Reading the interface between a minibinder and a DUF4142 protein

The target is a DUF4142 domain-containing protein from Desulfomonile tiedjei: MKNLILFFSLGLFIIAGPAQGSDQAVFLNAFGETATAYLNDSFLLLGTTADGFVANIVSKETANEIVKNVQKRVRVIRAKLKAVSNTRISDVDRRLIGLLEQSYACMDHQAWALMKYLAEKSPDSARRFESQRTECLQKLKRVAEFYSTLPPSPELPEPLSTR

The starting design is a helical minibinder of 71 residues: MAEKYEELLEDLKKLVKRAGKNKERAVSAFEAVIEFFRVLAKNAKNEEERKAAREIKDELEDEKEELEKED

Folding the sequences together gives this model.
């Protein structure tokens, strides 16, 4: 009798209460999704800027400012990823945060390589930029692969094409 | 002049397309593309380039505002 009354009351509380049980997990999921989205965005922004420069549509000065702004934002997000990695989080979340942090480090290095290419315009600097770009694409693929190993989630970001 | 920027704009609008139905991601993507053309206008070498970049920026701002109004 008491247990039947509790089941009815508990049912109402369960409907009202699920949001309390995983505030950290909800926050980390939102941060992870946002960080993954901008990781893909920054990759496209850097590639499009480089293409615009090569086509003489985007000046060196404009390209440098755009790349520098991307690099600043990448560095801010990377610092936040590092801060999260220093807290108590699950092993699964730690793997995601680590992959994202490494990918953001790659994007920082890609931005730097692009600025070197903009300054030098040499075959060597172009090859170093393209090499860094290929490495970052592999990082994006690893992030996508990580999400695919969780319970199925077709909404996980897809890696960008090499363009 | 605007024709020169059309291909660049189409590539950058992939950011918006990748947001899909996620309004917050789409607004953020618009802001990134708007900033791109703001910097382009800021650093323009002549009035023609500056005007073309500003027109694109203003169109994108209008599109973003329309998106922000949707449910």
């Amino acid at each position: 009798m008491k247990n039947l009354i509790l089941f009815f009351s508990l049912g109402l509380f369960i409907i009202a209460g699920p949001a309390q049980g995983s505030d950290q997990a909800v926050f980390l999921n939102a941060f992870g999704e946002t960080a993954t989205a901008y990781l893909n965005d920054s990759f496209l922004l850097l590639g499009t800027t480089a293409d615009g420069f090569v086509a003489n549509i985007v000046s060196k000065e404009t390209a440098n400012e755009i790349v520098k702004n991307v690099q600043k934002r990448v560095r801010v997000i990377r610092a936040k990823l590092k801060a999260v990695s220093n807290t108590r989080i699950s092993d699964v979340d730690r793997r995601l945060i680590g992959l994202l942090e490494q990918s953001y480090a790659c994007m920082d290095h890609q931005a730097w390589a692009l600025m070197k290419y903009l300054a030098e315009k040499s075959p060597d600097s172009a090859r170093r930029f393209e090499s860094q770009r290929t490495e970052c694409l592999q990082k994006l693929k690893r992030v996508a692969e990580f999400y695919s190993t969780l319970p199925p989630s077709p909404e996980l970001p897809e890696p960008l094409s090499t363009r | 002049m605007a024709e020169k920027y059309e291909e660049l704009l189409e590539d950058l609008k992939k950011l918006v397309k990748r947001a899909g139905k996620n309004k917050e991601r789409a607004v953020s993507a618009f802001e990134a593309v708007i900033e791109f053309f703001r910097v382009l206008a800021k650093n323009a070498k002549n009035e023609e380039e500056r005007k073309a970049a500003r027109e694109i920026k203003d169109e994108l701002e209008d599109e973003k505002e329309e998106l922000e109004k949707e449910d």

The site on the target spans two helical stretches and the loop between them. The first stretch presents Ala37, Asn40, Asp41, Leu44, Leu45, Thr48 and Thr49, the loop Ile57, Val58 and Ser59, and the second stretch Glu61, Thr62, Glu65, Ile66 and Asn69. The binder meets this mixture of nonpolar, polar and acidic side chains with its first two helices.

All structures and binding effects here are inferred by computation, and none has been measured. Each variant is made from the best design so far, called the baseline, and is compared with it. Changes are always in the binder.

Introduced into the starting design, Val39→His severely compromises predicted affinity. Val39, on the second helix, nestles against the target's Thr62, Glu65 and Ile66. With histidine, the binder can no longer be placed reliably on the target. A larger, polar ring is probably a poor fit for a space occupied by a compact nonpolar side chain.

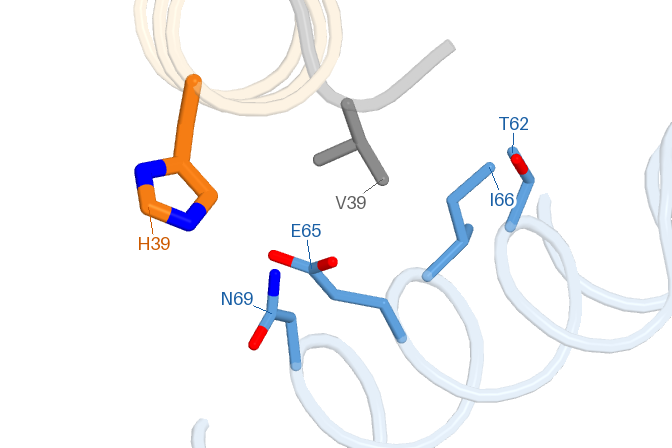
Val39→His overlaid on the baseline pose near target Thr62, Glu65, Ile66 and Asn69, with the old side chain gray, the new one orange and target residues blue. In every panel, a dashed line is a polar contact in that particular model; the text counts only contacts that most of the models share.

Variant Asn43→Tyr shows a large loss in computed affinity. One helical turn further along, Asn43 lies against the target's Glu61 and Thr62 and hydrogen-bonds to Glu65. The tyrosine variant yields no dependable complex. Tyrosine can also donate a hydrogen bond, but its hydroxyl sits much farther from the backbone and may overshoot the partner.

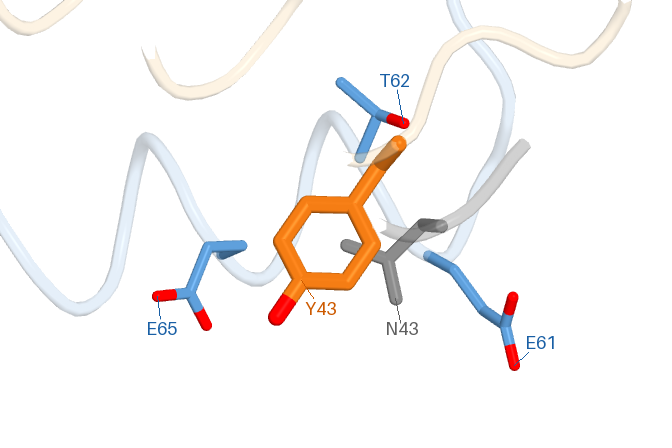
Asn43→Tyr beside target Glu61, Thr62 and Glu65.

Judged against the baseline, the Phe36→Lys variant's predicted hold is far looser. Phe36, on the second helix, rests its ring on the target's Thr49 and Ile66. Lysine leaves the binding arrangement uncertain, plausibly because it removes a broad nonpolar face and brings a charge that is costly to bury.

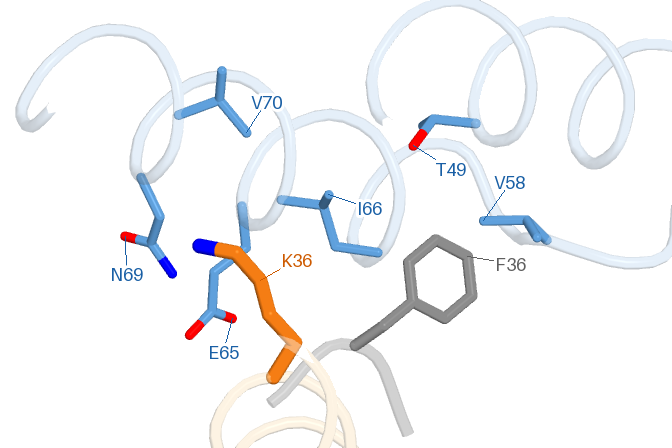
Phe36→Lys overlaid on the baseline pose, with target Thr49, Val58, Glu65, Ile66, Asn69 and Val70.

On the first helix, Tyr5→Met gives a much weaker modelled affinity. Tyr5 leans on Ile57 in the target's loop, and with methionine no well-defined complex emerges. Methionine is nonpolar but flexible, which suggests that hydrophobicity alone cannot replace the flat, rigid ring.

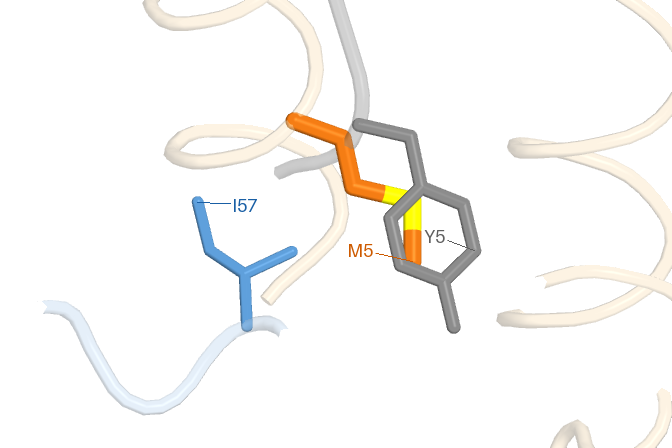
Tyr5→Met beside target Ile57.

Variant Tyr5→Trp brings a large predicted loss in affinity. The position stays aromatic, yet the contact with the target's Ile57 gives way to an unresolved interface. The size of tyrosine's ring or its hydroxyl may matter, though the contacts do not say which.

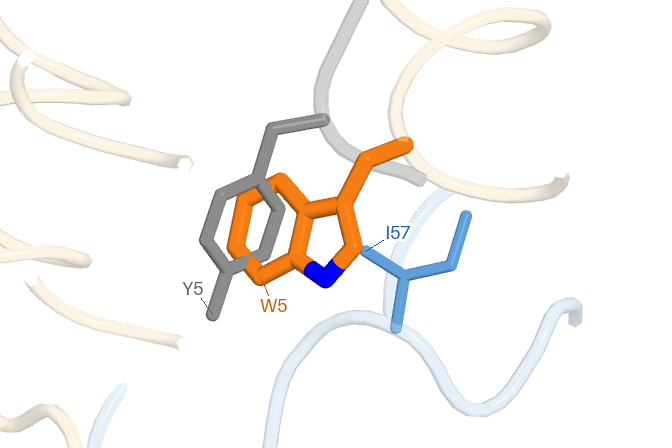
Tyr5→Trp beside target Ile57.

With Glu35→Arg, the computed hold is much looser than the baseline's. Glu35, on the second helix, only grazes the target's Asn69, so lost contact hardly explains why the variant finds no convincing placement. Charge reversal is a possible cause, since the target's Arg73 lies nearby and could repel an incoming arginine.

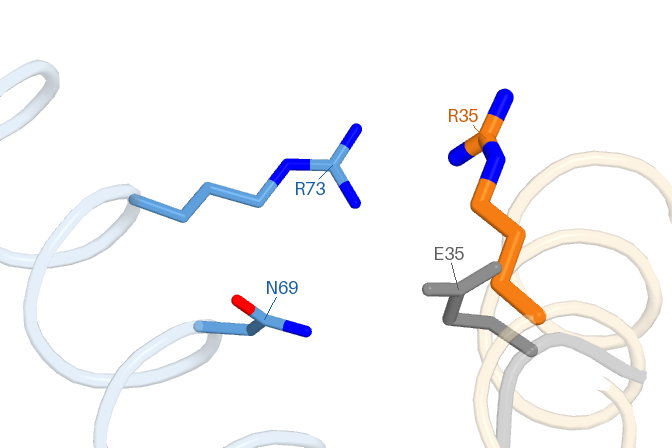
Glu35→Arg overlaid on the baseline pose, with target Asn69 and Arg73.

Introducing Phe36→Leu sharply reduces predicted affinity. Where phenylalanine meets the target's Thr49 and Ile66, leucine supports no reliable interface. Unlike lysine, it adds no charge, so the shortcoming they share is probably the missing ring, with its reach and surface area.

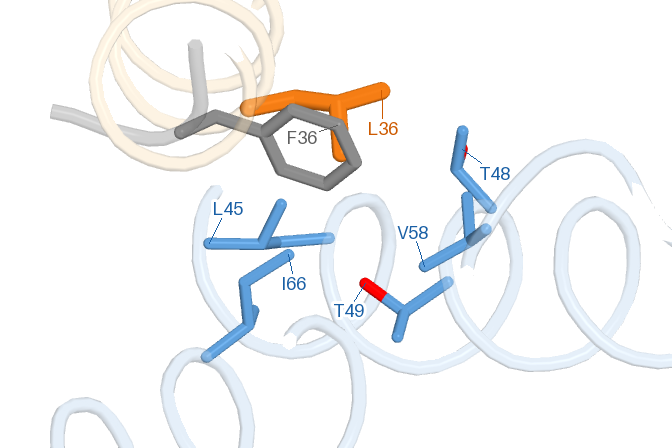
Phe36→Leu among target Leu45, Thr48, Thr49, Val58 and Ile66.

Variant Lys4→Asp shows a steep fall in modelled affinity. Lys4, on the first helix, lies against the target's Ile57, a reminder that lysine has a long hydrocarbon stem beneath its charge. With aspartate the binder's position becomes doubtful. The change both shortens the stem and reverses the charge, and either could be responsible.

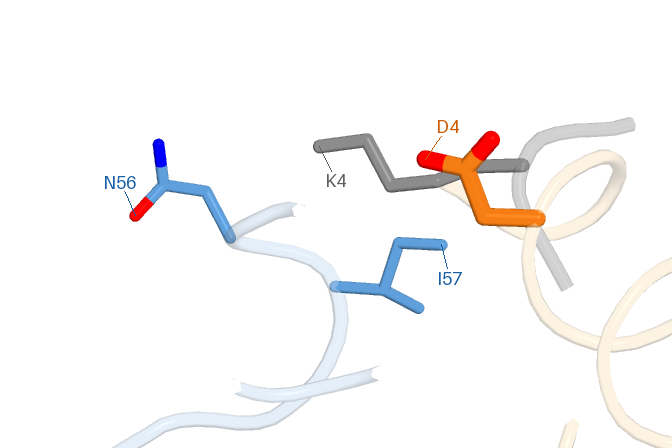
Lys4→Asp beside target Asn56 and Ile57.

Against the baseline, Leu40→Tyr is expected to hold the target far more loosely. Leu40, on the second helix, touches the target's Thr62, whereas the tyrosine variant has no trustworthy bound arrangement. A long, rigid ring may crowd the place where the target's loop runs into its helix.

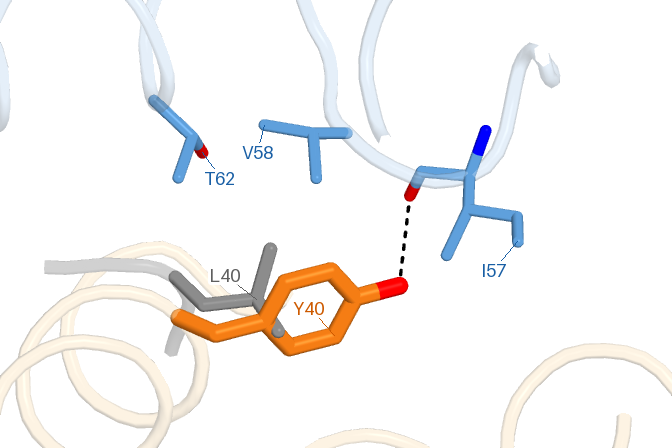
Leu40→Tyr near target Ile57, Val58 and Thr62.

Placed in the first helix, Leu8→Thr leaves computed affinity greatly compromised. Leu8 joins the binder's Lys4 and Tyr5 around the target's Ile57, and with threonine the complex is poorly determined. Threonine is shorter, more polar and less suited to a helix, so it could weaken both the contact and the structure behind it.

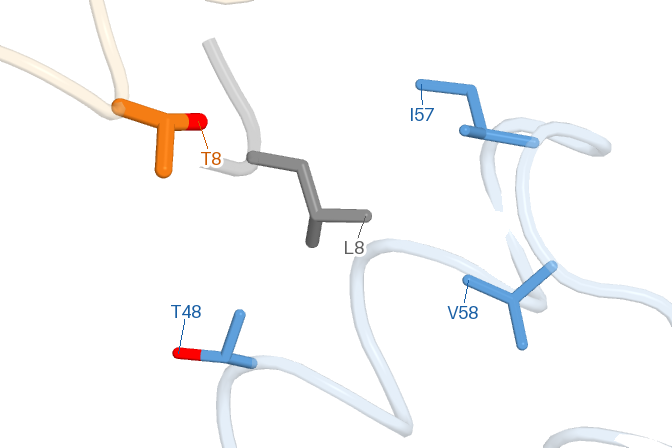
Leu8→Thr overlaid on the baseline pose, with target Thr48, Ile57 and Val58.

Variant Glu35→Asp shows a gain in predicted affinity. Glutamate only brushes the target's Asn69, and aspartate makes no lasting contact at all, so the contacts do not explain the gain. Read alongside the arginine variant, it suggests that a short, negatively charged side chain suits this edge of the interface. Asp35 is carried forward in the new baseline.

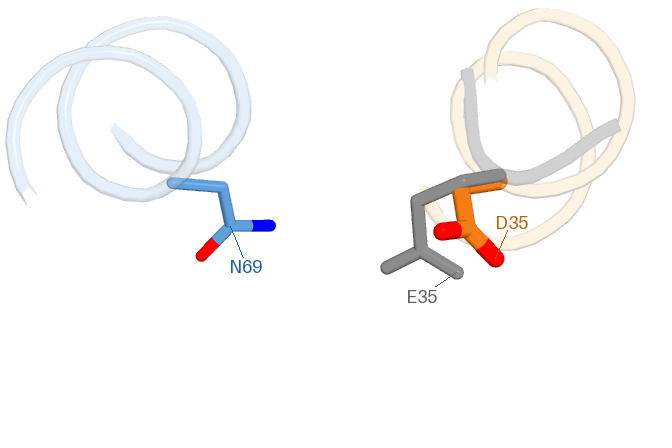
Glu35→Asp near target Asn69.

Judged against that baseline, the Asn43→His variant's modelled hold is firmer. In the Asp35 design, Asn43 touches the target's Thr62 and hydrogen-bonds to Glu65. Histidine keeps these interactions and also reaches Glu61. Its small ring plausibly adds surface while keeping a hydrogen-bond donor at a suitable distance, as tyrosine may not.

The interface adjusts elsewhere too. Binder Lys14 now meets target Leu44 and binder Phe36 meets target Val58, while binder Leu8 leaves target Ile57, so the benefit need not be wholly local. The baseline now carries Glu35→Asp + Asn43→His.

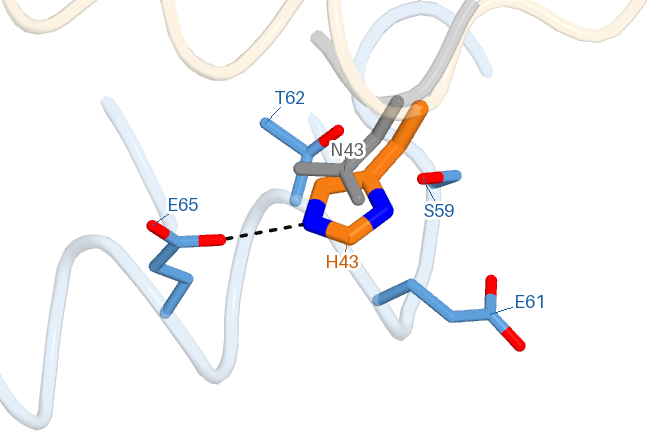
Asn43→His with target Ser59, Glu61, Thr62 and Glu65.

Introduced into this binder, Leu12→Met gives a much lower predicted affinity. Leu12, on the first helix, sits against the target's Thr48, and methionine leaves the docking unresolved. The two side chains are similar in size and both nonpolar, so leucine's branched shape may be what counts.

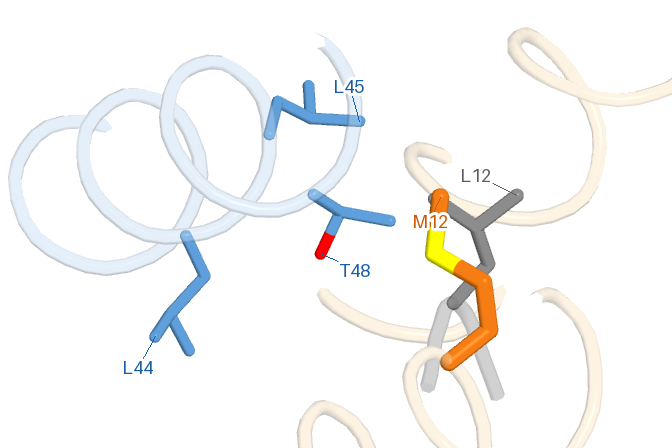
Leu12→Met near target Leu44, Leu45 and Thr48.

Variant Phe36→Ile suffers a large loss in computed affinity. In the current baseline the ring lies against the target's Val58 and Ile66, but isoleucine produces no credible complex. As with lysine and leucine, the likely reason is that a smaller side chain without a ring cannot cover the same surface.

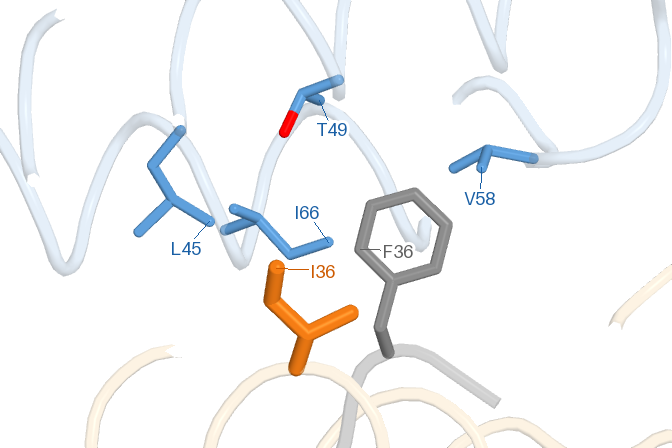
Phe36→Ile among target Leu45, Thr49, Val58 and Ile66.

Compared with the baseline, Lys4→Met has a far looser predicted hold. Lysine rests on the target's Ile57, while methionine only skims it. A long nonpolar chain looks like a natural partner for isoleucine, but both replacements tried here remove the positive charge. That charge may help position the side chain or complement the acidic site.

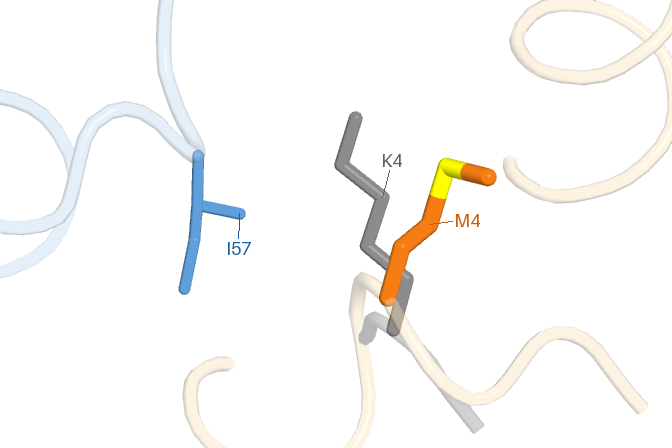
Lys4→Met beside target Ile57.

Introducing Tyr5→Lys heavily compromises modelled affinity. The ring that covers the target's Ile57 is gone, and the binder has no clear placement. Lysine serves next door at position 4, but here it joins methionine and tryptophan in suggesting a specific preference for tyrosine.

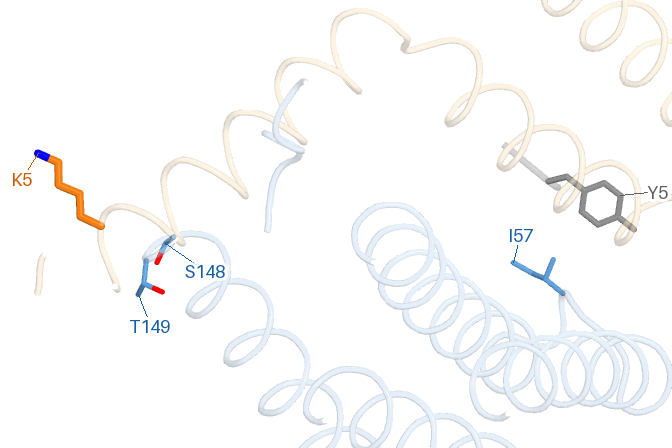
Tyr5→Lys overlaid on the baseline pose, with target Ile57, Ser148 and Thr149.

Variant Lys42→Asn shows a large drop in predicted affinity. Lys42, on the second helix, lies along the target's Glu65 and forms a salt bridge with it. Short, neutral asparagine keeps no consistent contact, and the binder shifts. On the first helix, Leu8 loses target Val58, Lys14 loses target Leu44, and Arg18 loses its hydrogen bond to the backbone of target Asn40. The salt bridge therefore seems to help seat the whole binder.

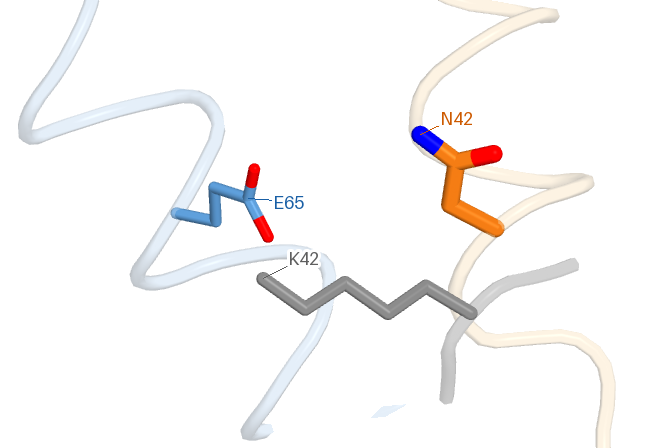
Lys42→Asn beside target Glu65.

Judged against the baseline, the Arg25→Val variant's computed hold is much looser. Either side chain at this second-helix position touches the target's Ala37, but with valine the binder moves. Its Arg18 loses contact with target Asn40 and a salt bridge with target Asp41, and its Phe36 leaves target Val58, although its Leu8 regains target Ile57. The cost probably lies in this wider rearrangement, even though the local contact survives.

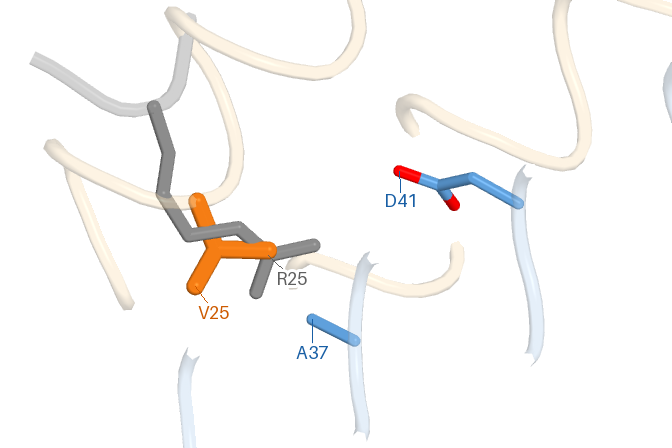
Arg25→Val near target Ala37 and Asp41.

The best design overall, predicted to bind far better than the start, carries Glu35→Asp + Asn43→His: MAEKYEELLEDLKKLVKRAGKNKERAVSAFEAVIDFFRVLAKHAKNEEERKAAREIKDELEDEKEELEKED

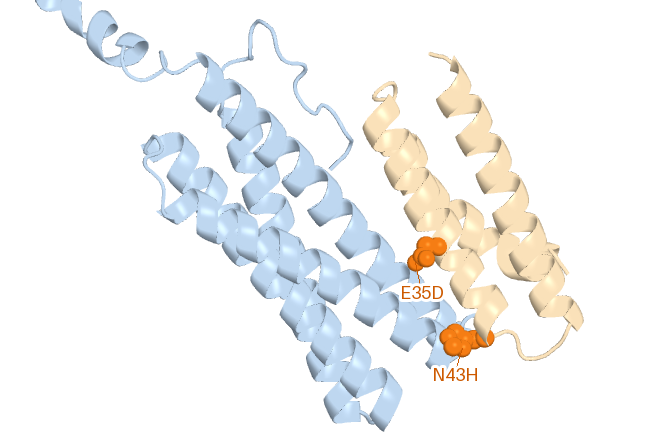
The whole final complex, with the target pale blue, the binder pale orange, and the changed side chains, Asp35 and His43, as orange spheres.

For this target, the predictions favor a closely fitted nonpolar center bordered by partners for its acidic residues. On the binder's second helix, that means an aromatic Phe36 against target Val58 and Ile66, a compact Val39 against Thr62, Glu65 and Ile66, and Leu40 against Val58 and Thr62. On the first helix, it means Lys4 and Tyr5 over target Ile57, with leucines at positions 8 and 12 meeting target Val58 and Thr48. Binder Lys14 and Leu15 add contact around target Leu44, though neither is varied here.

At the borders, the predictions favor a long, positive Lys42 and a modestly sized hydrogen-bonding His43, both facing target Glu65, and a short, acidic Asp35. They also favor keeping the binder's Arg25, which may help maintain the pose in which its Arg18 pairs with target Asp41. They argue against bulkier rings at binder positions 39 and 40, tyrosine at 43, arginine at 35, and removing the positive side chains at 4, 25 or 42. Even swaps that look mild, such as Tyr5→Trp, Leu12→Met and Phe36→Leu, carry large predicted costs, so at this site a side chain's shape appears to matter as well as its chemical class.